The target is an AMMECR1 domain-containing protein from Clostridium, and the sequence used here may be a single domain of it. Its binding site consists mostly of strands and loops, with a mixture of hydrophobic and charged side chains.

Target sequence: MENILDRDLILPSYCSIKGSNRYEDIYAKLARQSLEHYFKKGVYLRIPLVHEKMLKEREGVLVLIKKHGEVRGCKGTVHPATDCIAREIIKNVVEAGRGNNKFSKVRKEELAELEYSIYIIHDVKTAKKEELNPKRYGIFVKAGSKSSCLLPNVYGVETAERQLERALKKAGISEDEEYTIEKFEVIKRGYRG

The starting design is a helical minibinder of 63 residues: QEEELSEEEIEEIVKEMRQLLKGKDFEMFFELFRKIYRRNRDNKKVRKALEELEEELINVLFQ

Computed backbone of the complex, before any changes:
């Protein structure tokens, strides 16, 4: 019954979440549609009509599911695992809702109470130590199978040296190992008002 | 009926919540987060502080 003119175009709009009316952008709305679709159908949402940027760009995406202002689930990728931002959101929100050792699985009854925050991991590039700036860039470090990342603006991480030290420790990489550094920016999407 | 927090009270609570993250006491972190959010979500300073703590939490969780 559907044709291209009848497909759901993702547009930002106001939505009601537990009695609050919030402006939900296209990134958060896609995440919501994906998780709700998965509960209803048991398969991933096919990419709906979205802005061209979301179809053309491949970037990692961190999806945060929130309930009553609190983090309810979290899943992200620094390096994209899919062919575009839209598909990355579609898959990562389902993983965020699946739960882990820190978050129980999202239940169908909770869906109407959820908010979705989207962090785009933008412009990942190889970096030298001198190019690091913890106020502006996150970093990703890797040595063999060991890796970790830190977002920008981490409390207590005010110098490039501290940022690198923290990331290496988090990854279990000693300073003597051969490791690589990448830096990235973070673009936040979600709600206004 | 709940009272608005003073700037000093906010700073003290934020310090405590950071210690909870450092100790990976997520249950207590979330419990305090909920208490503060419920009582003060219209307070601009509190919202900003909770957003910062959220990002710190994400860094603990996101690999």
């Amino acid at each position: 019954m559907e044709n291209i003119l009848d497909r759901d175009l993702i547009l930002p709009s106001y939505c009601s979440i537990k009695g609050s009316n919030r402006y939900e952008d296209i990134y958060a709305k896609l995440a919501r549609q994906s998780l709700e679709h998965y509960f209803k159908k048991g398969v991933y949402l096919r990419i709906p009509l979205v802005h061209e940027k979301m179809l053309k760009e491949r970037e990692g995406v961190l999806v945060l599911i929130k309930k009553h202002g609190e983090v309810r689930g979290c899943k992200g990728t620094v390096h994209p695992a899919t062919d575009c931002i839209a598909r990355e959101i579609i898959k990562n929100v389902v993983e965020a809702g699946r739960g882990n050792n820190k978050f129980s699985k999202v239940r169908k009854e909770e869906l109407a109470e959820l908010e979705y925050s989207i962090y785009i991991i933008h412009d990942v590039k190889t970096a030298k130590k001198e190019e690091l700036n913890p106020k502006r860039y996150g970093i990703f470090v890797k040595a063999g199978s060991k890796s970790s990342c830190l977002l920008p603006n981490v409390y207590g991480v005010e110098t490039a040296e501290r940022q690198l030290e923290r990331a290496l420790k988090k990854a279990g990489i000693s300073e003597d190992e051969e490791y690589t550094i990448e830096k990235f920016e973070v673009i936040k999407r979600g709600y206004r008002g | 009926q709940e009272e608005e927090l003073s700037e000093e009270e906010i700073e003290e609570i934020v310090k405590e919540m950071r210690q909870l993250l450092k100790g990976k006491d997520f249950e207590m972190f979330f419990e305090l987060f909920r208490k503060i959010y419920r009582r003060n979500r219209d307070n601009k300073k509190v919202r900003k502080a909770l957003e910062e703590l959220e990002e710190e939490l994400i860094n603990v969780l996101f690999q």

The binder's third helix lies against target strand residues L62, L64, K66 and Y119 and the loop around L151. Its second helix meets the stretch from H68 to V71, along with K102 and F103, while its first helix reaches Y155. All structures and binding effects described here are computed, and none was measured in an experiment. Each design adds one mutation to the best design so far and is compared with it.

The binder's R18, in the first helix, rests against target Y155. Does the design with R to Q at position 18 lose predicted affinity?

Prediction: Yes, affinity is lost, and the starting design is kept. The binder can no longer be placed confidently on the target, so new contacts cannot be read. Glutamine is shorter and uncharged, and may be a poorer partner than arginine for an aromatic ring.

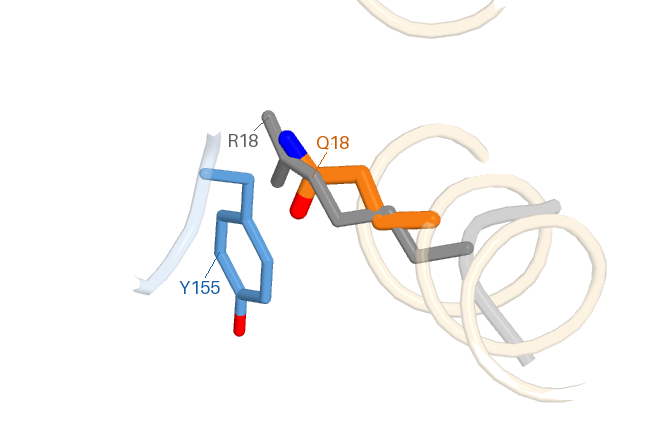
R to Q at binder position 18 beside target Y155, with the old side chain in gray, the new one in orange and target residues in blue. Each close-up shows one of several predicted models, with close polar atoms joined by dashes; the text counts only contacts that most of the models share.

In the second helix, binder R34 lies against target E70 and forms a salt bridge with it. Is R to T at position 34 predicted to be a help, a hindrance or neither?

Prediction: A hindrance, so it is dropped. The modelled arrangement of the complex becomes uncertain. Threonine has neither the reach nor the positive charge to pair with E70, which probably accounts for the loss.

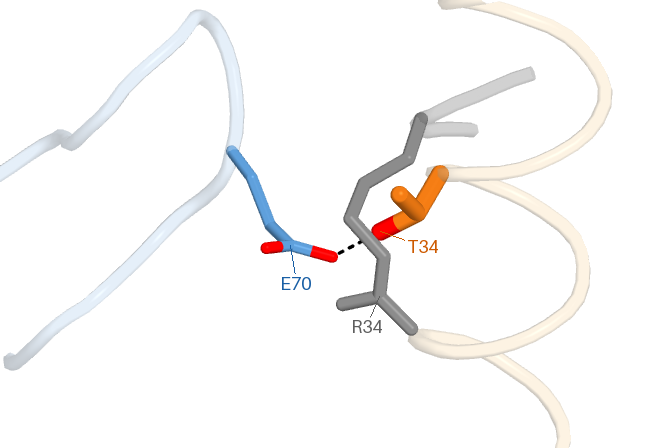
R to T at binder position 34, with target E70.

Binder F26, also in the second helix, touches target K102. What does F to L at position 26 do to predicted affinity?

Prediction: It raises it, and this becomes the best design so far. L26 touches the same K102, so the contacts do not explain the gain. The smaller, more flexible leucine may simply settle more easily beside the lysine's hydrocarbon stem.

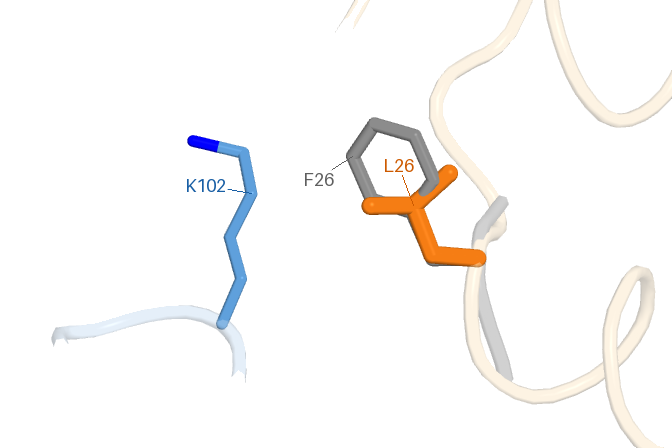
F to L at binder position 26, with target K102.

Near the end of the third helix, binder L61 nestles against target C74, K102 and F103. Does L to F at position 61 strengthen or weaken the modelled complex?

Prediction: It weakens it, and leucine stays. F61 keeps K102 and F103 but loses C74, while the neighboring binder F62 picks up target I121. The ring may be too bulky to sit where leucine does, shifting this end of the binder.

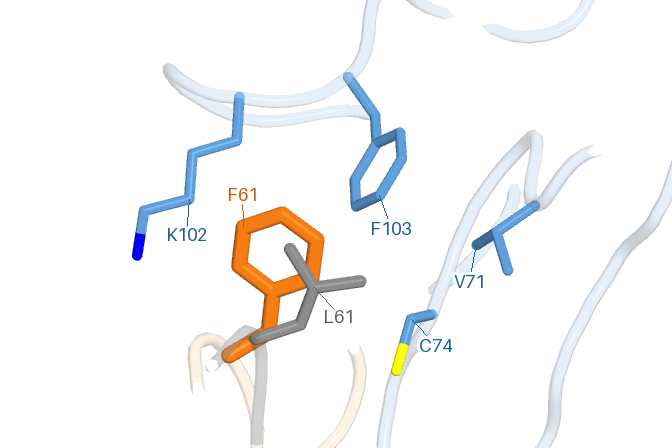
L to F at binder position 61, with target V71, C74, K102 and F103.

Binder R18 still leans on target Y155. How does predicted affinity change with R to E at position 18?

Prediction: It falls sharply, and the mutation is discarded. No reliable placement of the binder emerges. Removing the charge with glutamine was costly and reversing it brings a large loss, which suggests that this spot prefers a long, positive side chain, perhaps for a cation-pi interaction with the tyrosine.

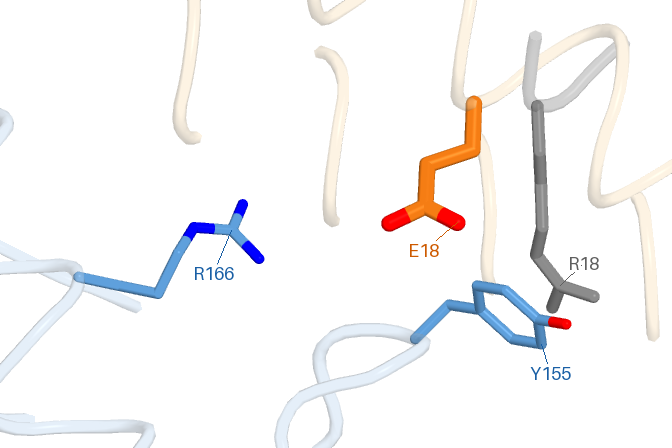
R to E at binder position 18, with target Y155 and R166.

Binder E54, in the third helix, contacts target L64 and K66 and makes a salt bridge to the lysine. Is the design with E to Y at position 54 expected to lose affinity?

Prediction: Yes, a great deal, so glutamate stays. The model cannot settle on how the two proteins meet. Tyrosine removes the negative charge that complements K66, and its ring may also crowd the target's strands.

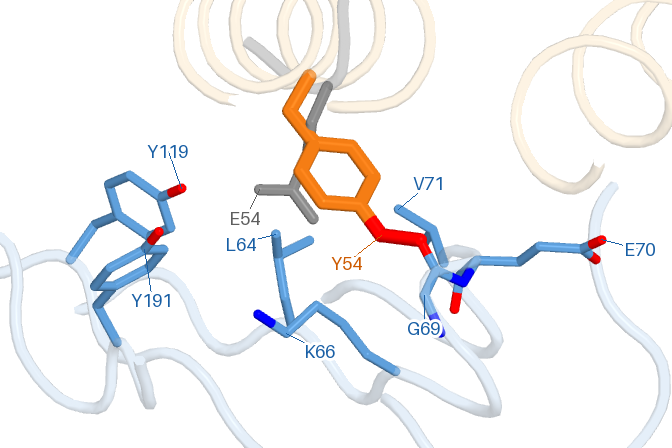
E to Y at binder position 54, with target residues including L64, K66 and Y119.

Binder R34 retains its salt bridge with target E70. What is the computed verdict on R to Y at position 34: help, hindrance or neither?

Prediction: A severe hindrance, and it is set aside. The binder's position is too uncertain to assign contacts. Small threonine and large tyrosine both fare worse than arginine, so the missing positive charge is a likelier common cause than size.

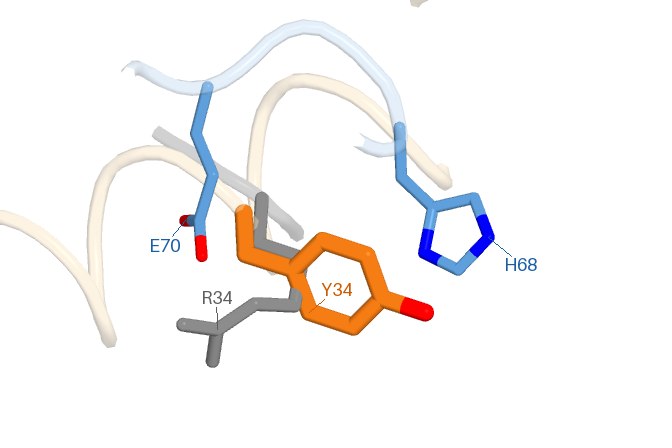
R to Y at binder position 34, with target H68 and E70.

From the third helix, binder E56 touches target Y155, the same residue that binder R18 meets. What does E to Y at position 56 do to expected affinity?

Prediction: It reduces it greatly, and E56 is retained. There is no trustworthy model of the bound state. Two tyrosines might stack in principle, but the new ring may lack room, or the glutamate's charge may help organize this patch. The contacts cannot distinguish these ideas.

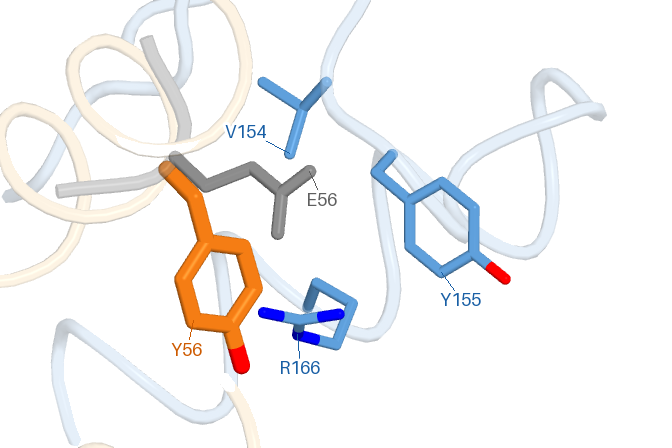
E to Y at binder position 56, with target V154, Y155 and R166.

Binder F33, in the second helix, sits against target G69. Is F to E at position 33 predicted to strengthen or weaken the complex?

Prediction: It weakens it, so phenylalanine stays. E33 now touches target E70, bringing negative charges close together. Repulsion is a likely cause, together with the loss of a flat, nonpolar ring that can cover the backbone at a glycine.

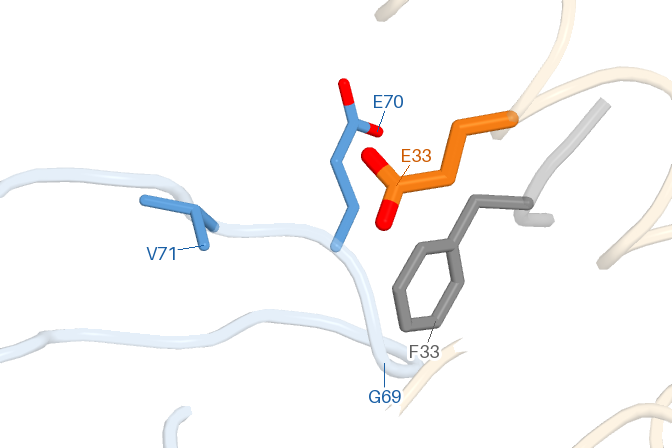
F to E at binder position 33, with target G69, E70 and V71.

Binder E54 still lies on target L64 and pairs with K66. Which way does predicted affinity move with E to F at position 54?

Prediction: It drops steeply, and the mutation is not kept. The binder again lacks a dependable placement. Since phenylalanine and tyrosine both bring large losses, the tyrosine's hydroxyl is unlikely to be the problem. Both add bulk and remove charge, and these designs do not separate the two effects.

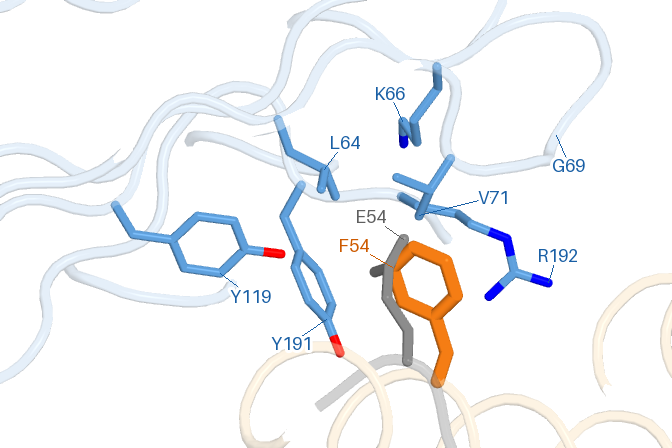
E to F at binder position 54, with target residues including L64, K66 and Y119.

Binder F30, in the second helix, spans target E70 and F103. Does F to I at position 30 cost the design predicted affinity?

Prediction: Yes, affinity is lost, and F30 remains. Isoleucine still reaches F103 but no longer touches E70. Being hydrophobic is apparently not enough here, and the ring's breadth probably lets it bridge the two target segments.

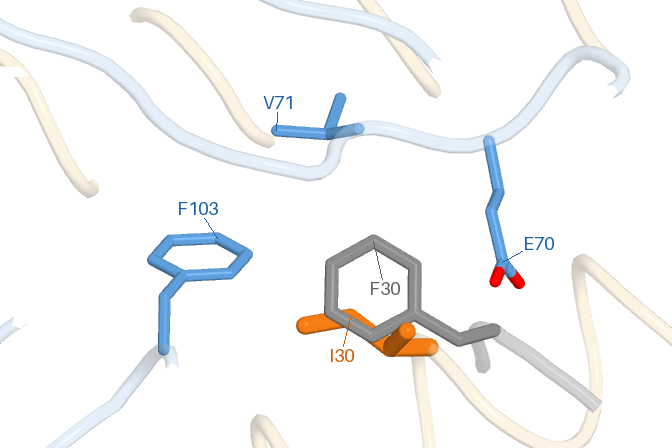
F to I at binder position 30, with target E70, V71 and F103.

The binder's C-terminal Q63 only grazes target S147, S148, C149 and K170. Is Q to T at position 63 expected to help binding, hinder it or do neither?

Prediction: Neither, really, and glutamine is kept. T63 brushes S147, S148 and C149 but not K170. With such light contact before and after, the choice between these polar side chains seems to matter little.

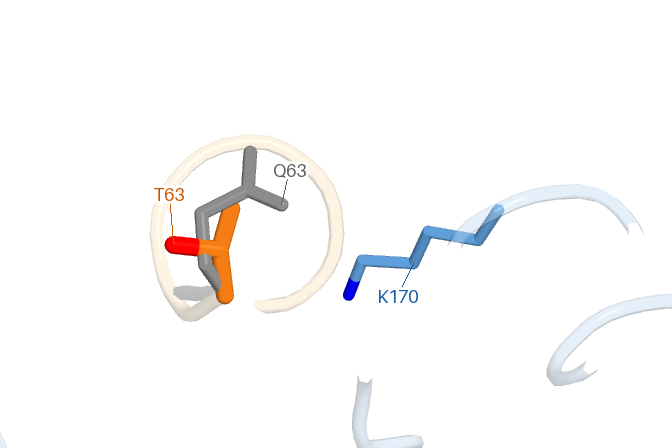
Q to T at binder position 63, with target K170.

Binder E55, in the third helix, forms a salt bridge with target K188. What does E to I at position 55 do to computed affinity?

Prediction: It raises it, and this design, which also carries L26, is the best design so far. I55 packs against target Y119, L151 and V154. Binder E54 takes over the salt bridge with K188 and gains a hydrogen bond to Y119. Binder I58 now reaches target L62, although binder F62 loses L151. The likely benefit is that isoleucine covers a hydrophobic patch while its neighbor keeps the lysine paired.

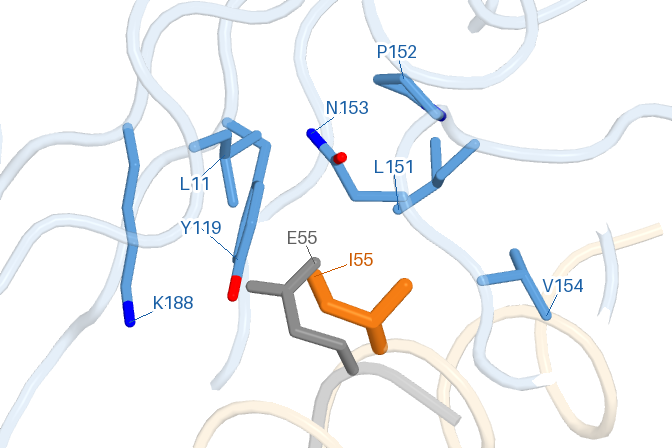
E to I at binder position 55, with target residues including Y119, L151, V154 and K188.

Earlier in the third helix, binder E52 makes only faint contact with target Y155. Does E to R at position 52 strengthen or weaken the predicted complex?

Prediction: It weakens it greatly, and E52 stays. R52 makes no consistent contact with the target. Losing so light a touch hardly explains the size of the drop. Reversing the charge might instead disturb electrostatics within the binder or across the interface.

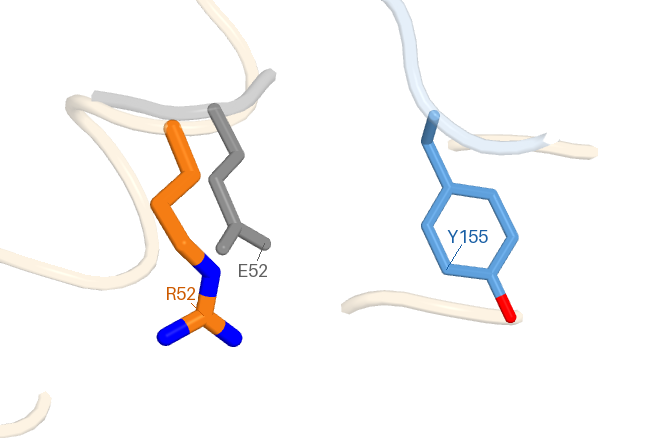
E to R at binder position 52, with target Y155.

Binder N59, in the third helix, touches target L150 and hydrogen-bonds to the backbone of L151, while its own backbone bonds to K170. What change in predicted affinity follows from N to A at position 59?

Prediction: It rises, and A59 joins L26 and I55 in the best design so far. Only the backbone hydrogen bond to K170 remains, so added contacts at this position are not the explanation. Alanine favors a helix more than asparagine does, and it may also spare the cost of burying a polar group beside hydrophobic residues.

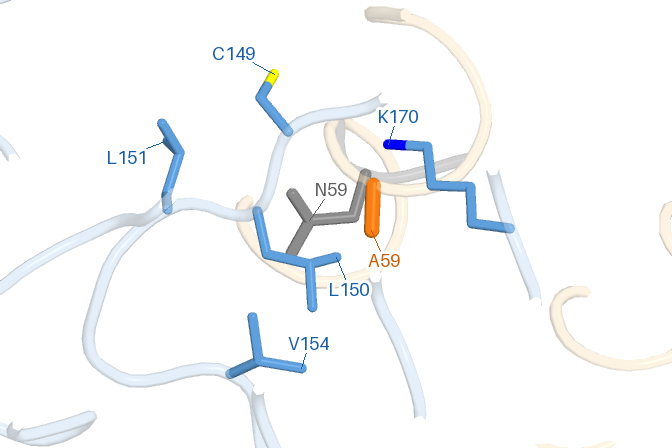
N to A at binder position 59, with target C149, L150, L151, V154 and K170.

Binder K35, in the second helix, has no lasting contact with the target. Is the design with K to E at position 35 predicted to lose affinity?

Prediction: Yes, affinity is lost, and lysine is kept. E35 has no lasting contact either, so the interface offers no direct explanation. A longer-range effect of charge, or an effect on the binder's own fold, is possible.

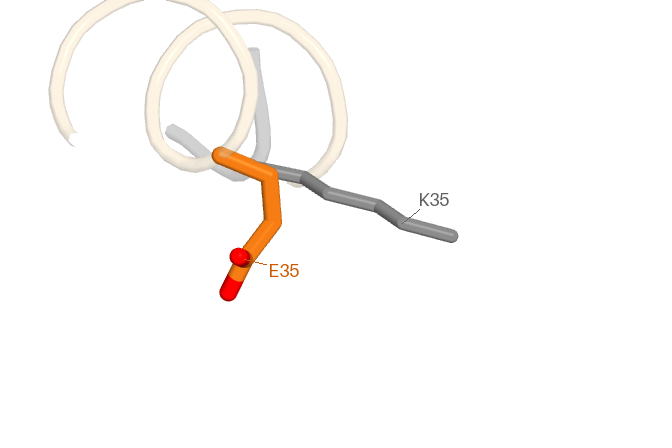
K to E at binder position 35, with no target residue close enough to be drawn.

The best design overall carries F to L at position 26, E to I at position 55 and N to A at position 59. It is predicted to bind far better than the starting design, and its interface is modelled with confidence.

Final sequence: QEEELSEEEIEEIVKEMRQLLKGKDLEMFFELFRKIYRRNRDNKKVRKALEELEIELIAVLFQ

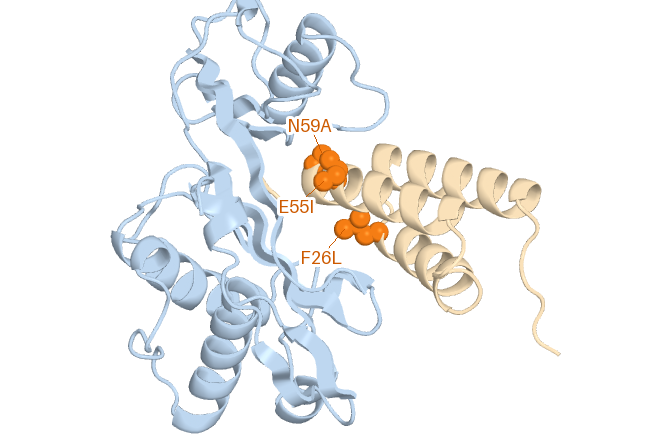
The whole final complex, with the target in pale blue, the binder in pale orange and the side chains that differ from the start as orange spheres.

What, then, does this target want from a binder? The predictions favor a hydrophobic center built on the third helix. Isoleucine at binder position 55 covers target Y119, L151 and V154, leucine suits position 61 better than phenylalanine, and small alanine is preferred to asparagine at 59. Binder L57, I58 and F62 extend this surface onto the target's strands, though they were never varied. In the second helix, the predictions favor phenylalanine at 30 and 33 and leucine at 26, with the untested Y37 lying against target H68 and G69.

Around that center, they favor specific charged side chains on the binder: R34 for target E70, E54 for target K66 and K188, and R18, E52 and E56 around target Y155. Position 63 accepts glutamine or threonine. The predictions argue against aromatic rings at 34, 54 and 56, an acid at 33 beside target E70, glutamine at 18, threonine at 34, and charge reversals at 18, 35 and 52, even where the residue has little or no contact with the target.